Designing a nanobody against a SpoIIAA-like protein

The target is a SpoIIAA-like protein from Hymenobacteraceae.

Target sequence: MSGQLLYSEWVRKPARAEYREAATIVAELLRGKDIAFWIQDTGKLGRVSEEELEFVIAELLPVAAASSLTRLARISTDETNMEKFRRLAGEAKAELNDSIQVRQFRTYREAVEWIEQRL

Starting nanobody, numbered sequentially rather than by an antibody scheme: QVQLVESGGGLVQAGGSLRLSCAASESISSLKEVGWFRQAPGPEREFVATIVNEVSMNYYRNSVKGRFTISRDNAKNTVYLQMNNMKPEDTAVYYCAAGLAVPLGGERAMDYWGQGTQVTVSS

Co-folded model of the target and the binder:
Amino acid sequence: MSGQLLYSEWVRKPARAEYREAATIVAELLRGKDIAFWIQDTGKLGRVSEEELEFVIAELLPVAAASSLTRLARISTDETNMEKFRRLAGEAKAELNDSIQVRQFRTYREAVEWIEQRL
Amino acid sequence: QVQLVESGGGLVQAGGSLRLSCAASESISSLKEVGWFRQAPGPEREFVATIVNEVSMNYYRNSVKGRFTISRDNAKNTVYLQMNNMKPEDTAVYYCAAGLAVPLGGERAMDYWGQGTQVTVSS
């Protein structure tokens, strides 16, 4: 998957353990793969707790910062999840001083338009 | 050793649909990743779509997102690729592949490969 744009989606609302395990699997992927752009479709994720979001961000962000990833687009239609993610990811990124651009969108079209911009 | 057998390939007109099947000789739940690659004339097979069995996530090459859907039937040890709104550029030999690790579409880390099934999309 050389310098590729990856698209991932949940196929159903995950159990808590599945959500946490997915973060571990993705971290292993980022360490071993040349993924520059990633669109995460969280439409079926459902409402997640602040604790679960904190865990996932803490697992993934440091690994992503050391990887080839340059842009992450997160698709979400849950405003509470979007607000929690914005705050928690912002705090973590400030500590890491990383260069990854992370944005949230309500639609795939918006996400792919941003990902495909040349910056 | 796991054997993978593809079926469902053939000729379809642009805009049409095909469904590929990949039957595994062992339970697909014992494999960490199962999915599809394709090879048009040229040196490399390209990633199309995979299922990571340990979590409820599917992964796609972005160019097929929305047209192709990967799914599984654990009772039949089979993984499917539903291909809709097909285009001439989808013409390729499609290979089923499976891994004991999670390469997330990395060809080199797939442990088992089927023999391939030809898909041809005509104008």

Every structure and binding outcome described here is a computer prediction, not a measurement.

1. Q: The binder's L104, in the CDR3 loop, rests against the target's L29. What does L104F do? A: Predicted binding is stronger, and the variant becomes the current lead. F104 still lies on L29, while elsewhere binder M57 loses contact with target S8. Since the partner is the same, the gain may come from the flat ring fitting this spot better than a branched chain.

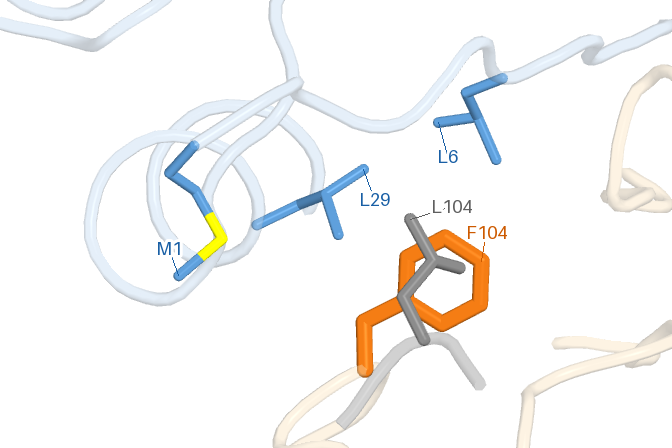
L104F beside target M1, L6 and L29, with the old side chain in gray, the new one in orange and target residues in blue. Dashes in these pictures mark polar contacts in a single prediction; the discussion ignores those that don't recur across predictions.

2. Q: In CDR2, binder S56 hydrogen-bonds to target R12 and E18 and pairs its backbone with V11. How does S56P fare? A: It ranks better and is kept. The hydrogen bonds to R12 and E18 go, but proline keeps the V11 pairing through its carbonyl and nestles among target W10, R12, P14 and E18. Its ring probably fills this niche while steadying the binder's backbone.

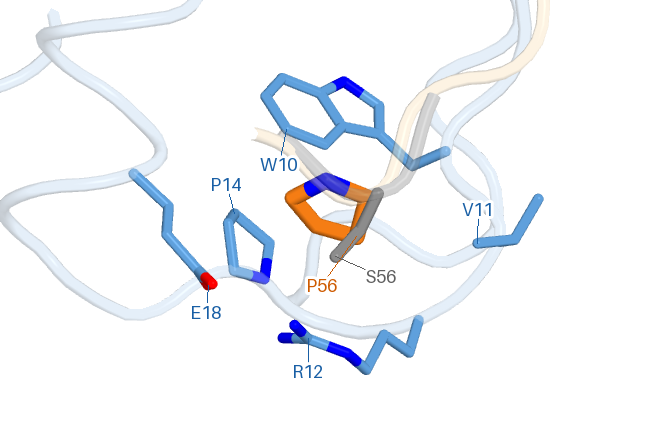
S56P among target W10, V11, R12, P14 and E18.

3. Q: Next door, binder M57 leans on target W10. What happens with M57R? A: The variant ranks far worse and is dropped. The model cannot place it on the target with confidence, so there are no new contacts to interpret. One possibility is that a charged group is costly to bury where methionine offers a nonpolar surface.

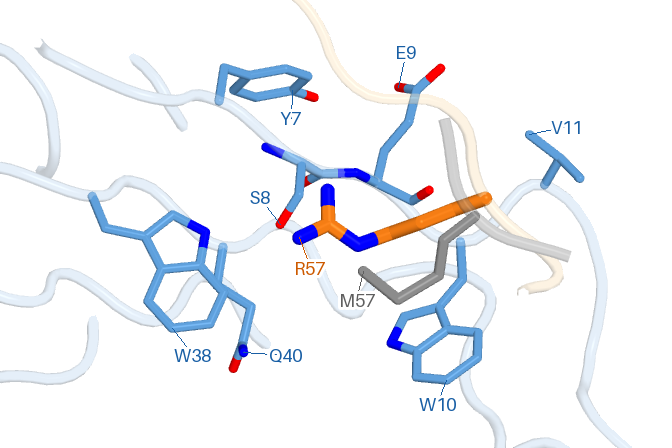
M57R laid onto the earlier design's pose, with target Y7, S8, E9, W10, V11, W38 and Q40.

4. Q: Binder N58 pairs its backbone with target E9 and touches V11. What is the effect of N58A? A: Predicted binding is reduced, so N58 stays. Alanine preserves the backbone bond but no longer reaches V11, and binder N62 loses its backbone bond to target L5. The asparagine side chain may help seat this whole stretch against the target's strand.

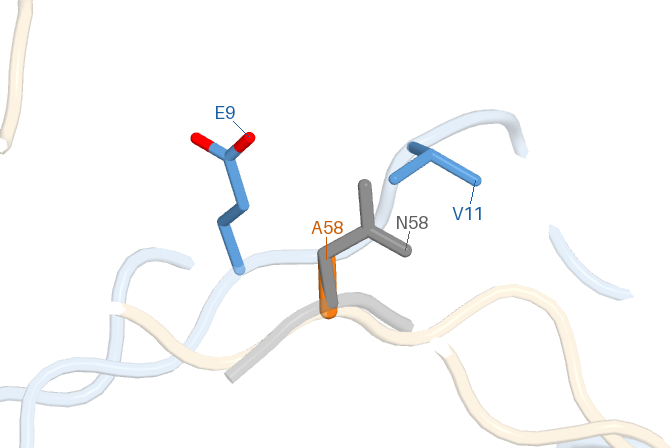
N58A next to target E9 and V11.

5. Q: Binder V55 sits against E18, E21, A22 and I25 on a target helix, and binder Y59 lies over target L6 and S8. What comes of V55P together with Y59R? A: The pair is predicted to be severely damaging, and neither change is kept. No reliable bound arrangement emerges. Proline might distort the turn, or arginine might bring charge onto a largely nonpolar patch, but their effects cannot be separated.

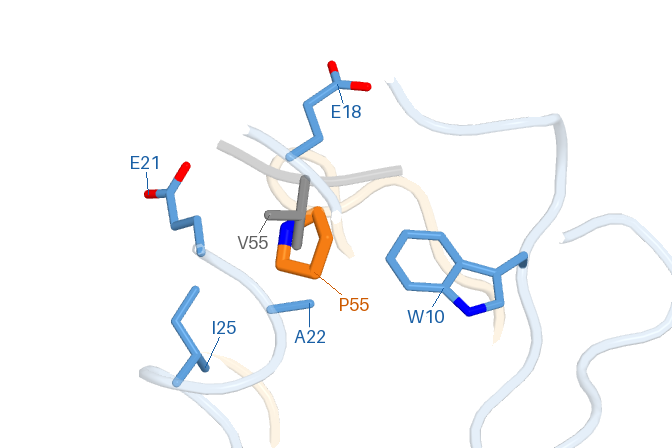
V55P with target W10, E18, E21, A22 and I25.

6. Q: In CDR3, binder P103 contacts target I25. How does P103S compare with the current lead? A: It ranks worse, and the lead is unchanged. S103 trades the I25 contact for a backbone hydrogen bond to target K33. Binder V102 now meets target I25 and binder F104 meets target V26, but binder V52 leaves I25 and binder N62 loses its backbone bond to target L5. Removing proline may let the loop settle less favorably.

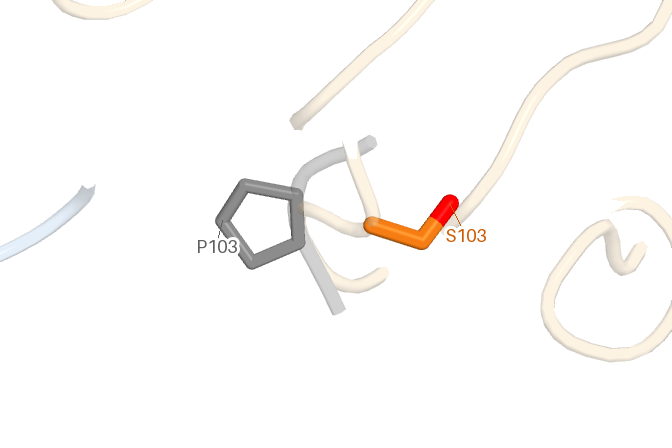
P103S with the old binder laid onto the new pose and no target residue near enough to draw.

7. Q: Binder E33, in CDR1, has no consistent contact with the target. Does E33S make a difference? A: Predicted binding is improved, and the change joins the current lead. S33 has no steady partner either, although binder M57 regains its contact with target S8. The contacts do not really explain the result. Shedding a negative charge could help near a target surface rich in glutamates.

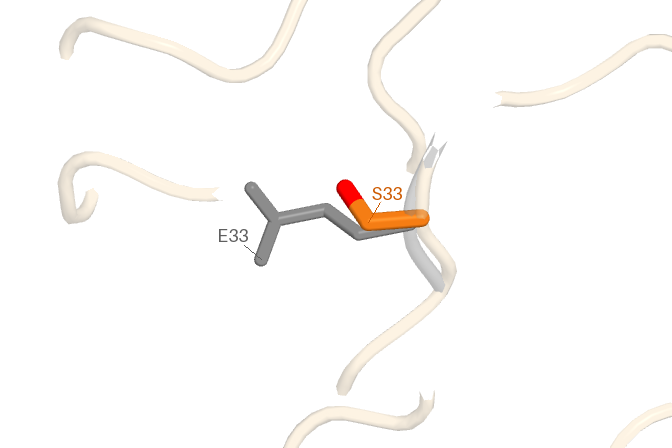
E33S, with no target residue close enough to be shown.

8. Q: Binder P56 is tucked among target W10, R12, P14 and E18, while binder F104 rests on target L29. What do P56I and F104N do together? A: By the model, this variant is much less likely to bind, and it is set aside. I56 keeps the backbone bond to target V11 but loses W10 and P14, and N104 only grazes target E28. Binder V55 and M57 also shed contacts, though Y59 gains one. Poorer nonpolar packing at either changed site could be responsible.

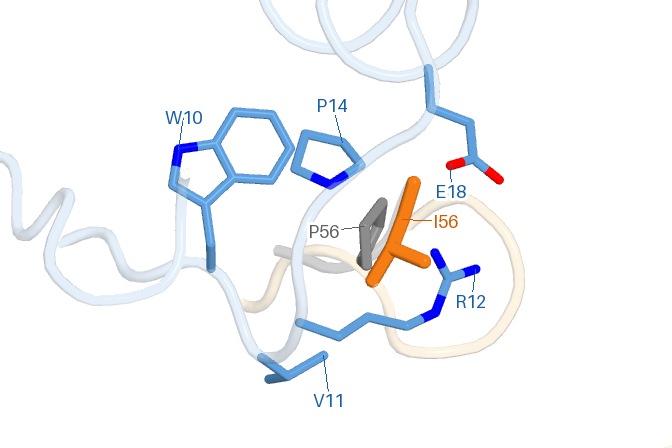
P56I with target W10, V11, R12, P14 and E18.

9. Q: In the current lead, binder Y59 spans L6 and S8 on the target's strand and I25 and L29 on its helix. What follows from Y59E? A: Predicted binding is weaker, so tyrosine remains. E59 still touches the strand and adds a hydrogen bond to S8, but it loses both helix contacts, and binder M57 slips off S8. A new hydrogen bond apparently cannot replace a ring that bridges nonpolar side chains.

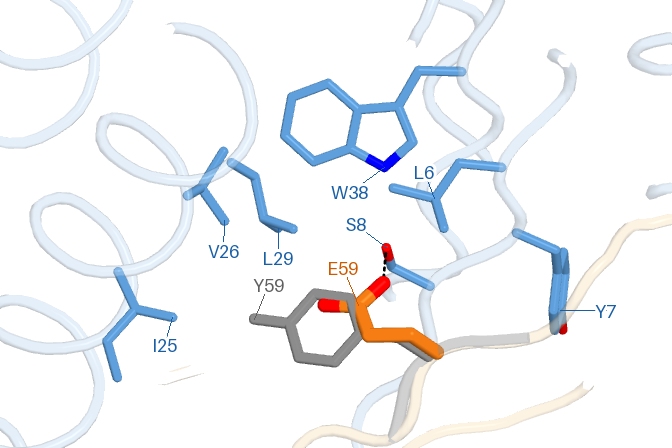
Y59E with target L6, Y7, S8, I25, V26, L29 and W38.

10. Q: Binder E54 lies close to target E21, another negative charge. What does shortening it with E54D do? A: Predicted binding is essentially unchanged, and the lead keeps E54. The aspartate is no longer close to E21 and only brushes target E18. The repulsion may be minor, although a swap that preserves the charge is a limited test of it.

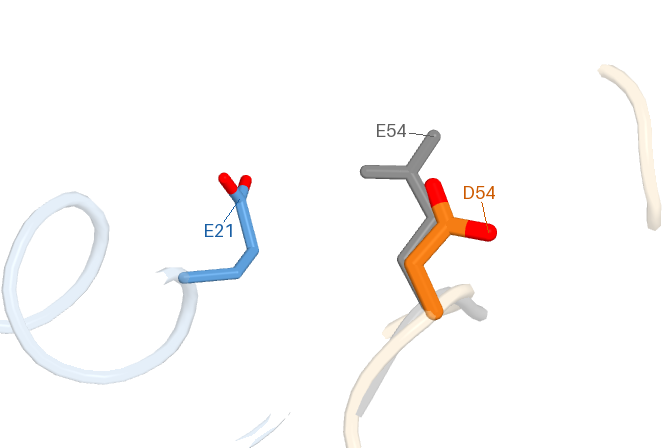
E54D shown with target E21.

11. Q: Binder M57 contacts target S8 and W10, and binder F104 contacts target L29. How does the combination of M57N and F104L rank? A: It ranks far worse and is discarded. N57 stays on W10 and hydrogen-bonds to the backbone of target E9 but loses S8, while L104 touches target L29 and G32. Step 1 suggests that returning to leucine costs something. A polar residue at 57 may add to that cost, in line with step 3.

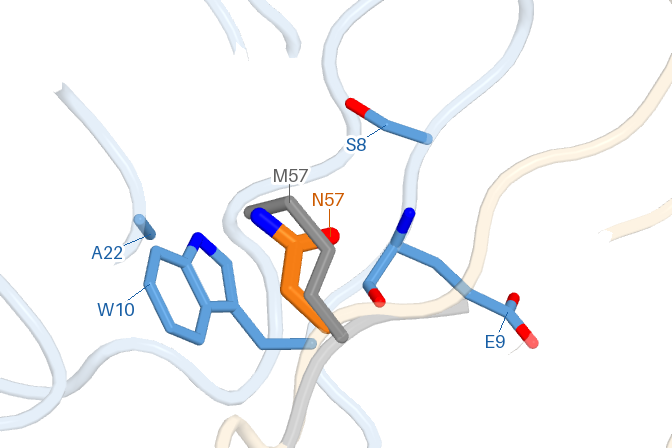
M57N beside target S8, E9, W10 and A22.

12. Q: What if binder F104, lying on target L29, takes a smaller and more polar ring through F104H? A: The change is predicted to be tolerated, ranking about level with the current lead, which retains F104. Histidine makes only glancing contact with target E28, L29 and G32, and binder V52 loses target I25. These lighter contacts do not explain the tie, but a flat ring may matter more here than sheer hydrophobicity.

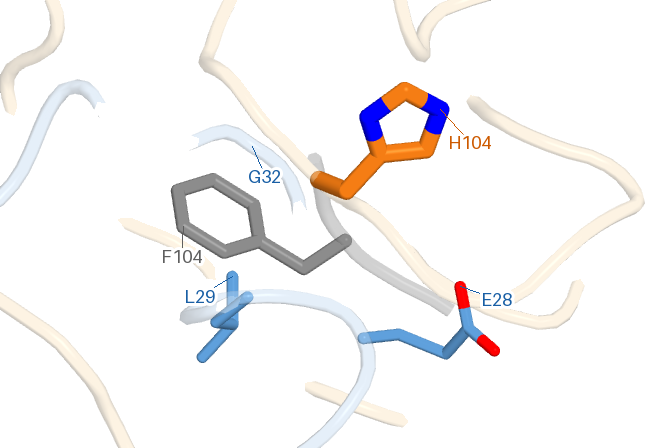
F104H near target E28, L29 and G32, with the old binder laid onto the new pose.

13. Q: Binder P56 bonds to the backbone of target V11 amid W10, R12, P14 and E18, and binder P103 touches target I25. What results from P56E plus P103L? A: Predicted binding is far weaker, and neither change is carried forward. E56 retains only R12, losing even the backbone bond. L103 finds no steady partner, and binder M57 loses target S8. The emptied niche around 56 is a plausible cause, but losing P103 may contribute too.

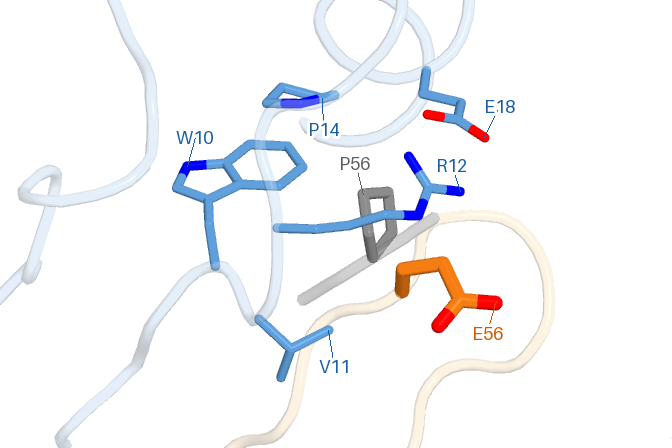
P56E with target W10, V11, R12, P14 and E18.

14. Q: Binder P103 and F104 meet the target helix at I25 and L29, respectively. Where do P103T and F104W leave the design? A: It ranks about the same, so the current lead stands. T103 just skims L29, whereas W104 spreads across target Q4, L6, L29, D34 and I35. The larger ring may offset a cost of losing proline, though neither change is tested alone.

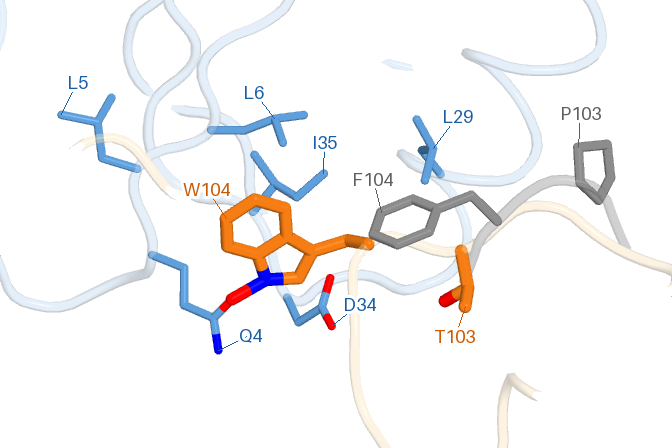
F104W and P103T with target Q4, L5, L6, L29, D34 and I35, the old binder laid onto the new pose.

15. Q: Binder P103 touches target I25, and binder G105 has no lasting contact. What happens when P103S comes with G105F? A: The pair is predicted to be advantageous, and both changes enter the current lead. S103 has no steady partner and binder V55 loses target E18, but F105 reaches G3, D34 and I35 in the target's loops. Because P103S alone ranks worse in step 6, the new ring is the likely source of the gain, although that comparison uses an earlier lead.

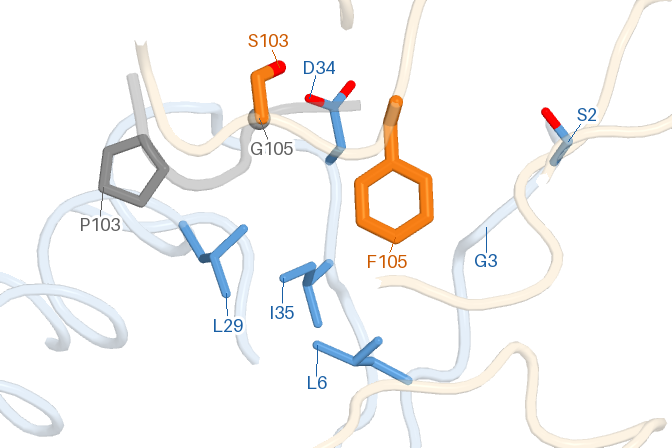
G105F and P103S with target S2, G3, L6, L29, D34 and I35, the old binder laid onto the new pose.

16. Q: Binder F104 now covers target L6 and L29, and binder F105 covers target G3, D34 and I35. How do F104V and F105K fare together? A: Predicted binding is sharply reduced, so both phenylalanines stay. V104 reaches only L29. K105 hydrogen-bonds to the backbones of G3 and D34 and lies against D34, but gives up I35. A salt bridge between binder K32 and target E21 also disappears. The polar bonds seem a poor exchange for aromatic packing, though neither change can be singled out.

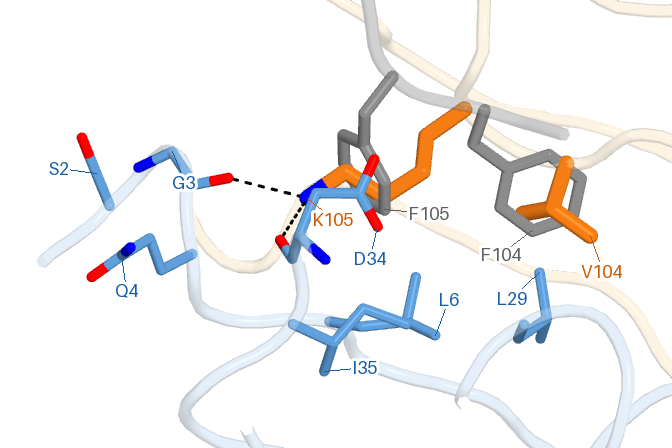
F105K and F104V with target S2, G3, Q4, L6, L29, D34 and I35.

The best design overall is the lead from step 15. It carries E33S, S56P, P103S, L104F and G105F, and its predicted binding is far stronger than that of the starting nanobody, with a confidently modelled interface.

Final sequence: QVQLVESGGGLVQAGGSLRLSCAASESISSLKSVGWFRQAPGPEREFVATIVNEVPMNYYRNSVKGRFTISRDNAKNTVYLQMNNMKPEDTAVYYCAAGLAVSFFGERAMDYWGQGTQVTVSS

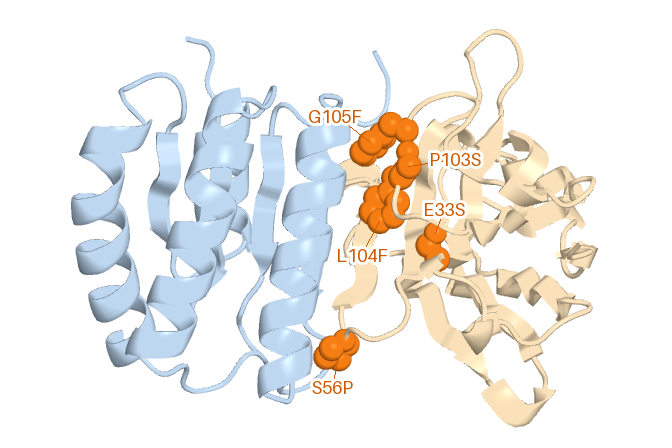
The final complex, with the target in pale blue, the binder in pale orange and the side chains that differ from the start as orange spheres.

For this target, the predictions favor a binder that runs alongside its strand. Binder P56, N58, Y60 and N62 form backbone hydrogen bonds with target V11, E9, Y7 and L5, respectively, and binder N62 and K65 also reach target Y108. Side chains matter along this stretch. Of those tried, the model prefers proline at 56 for the niche by target W10 and P14, nonpolar methionine at 57, asparagine over alanine at 58, and tyrosine at 59 to bridge strand and helix.

The predictions also favor nonpolar cover for the target's helix, supplied by binder V52, V55 and V102, along with aromatic rings in CDR3. Binder position 104 suits a ring near target L6 and L29, with histidine tolerated, while phenylalanine at 105 extends the interface to target G3, D34 and I35. At the periphery, serine is preferred to glutamate at binder position 33, and either acidic residue serves at 54.

The designs to avoid, by the model, put charge at binder position 57 or 59, or give up the packing of P56 and the CDR3 rings, though much of the evidence on those losses comes from paired changes. Variants that gain a hydrogen bond while surrendering nonpolar contact repeatedly rank worse.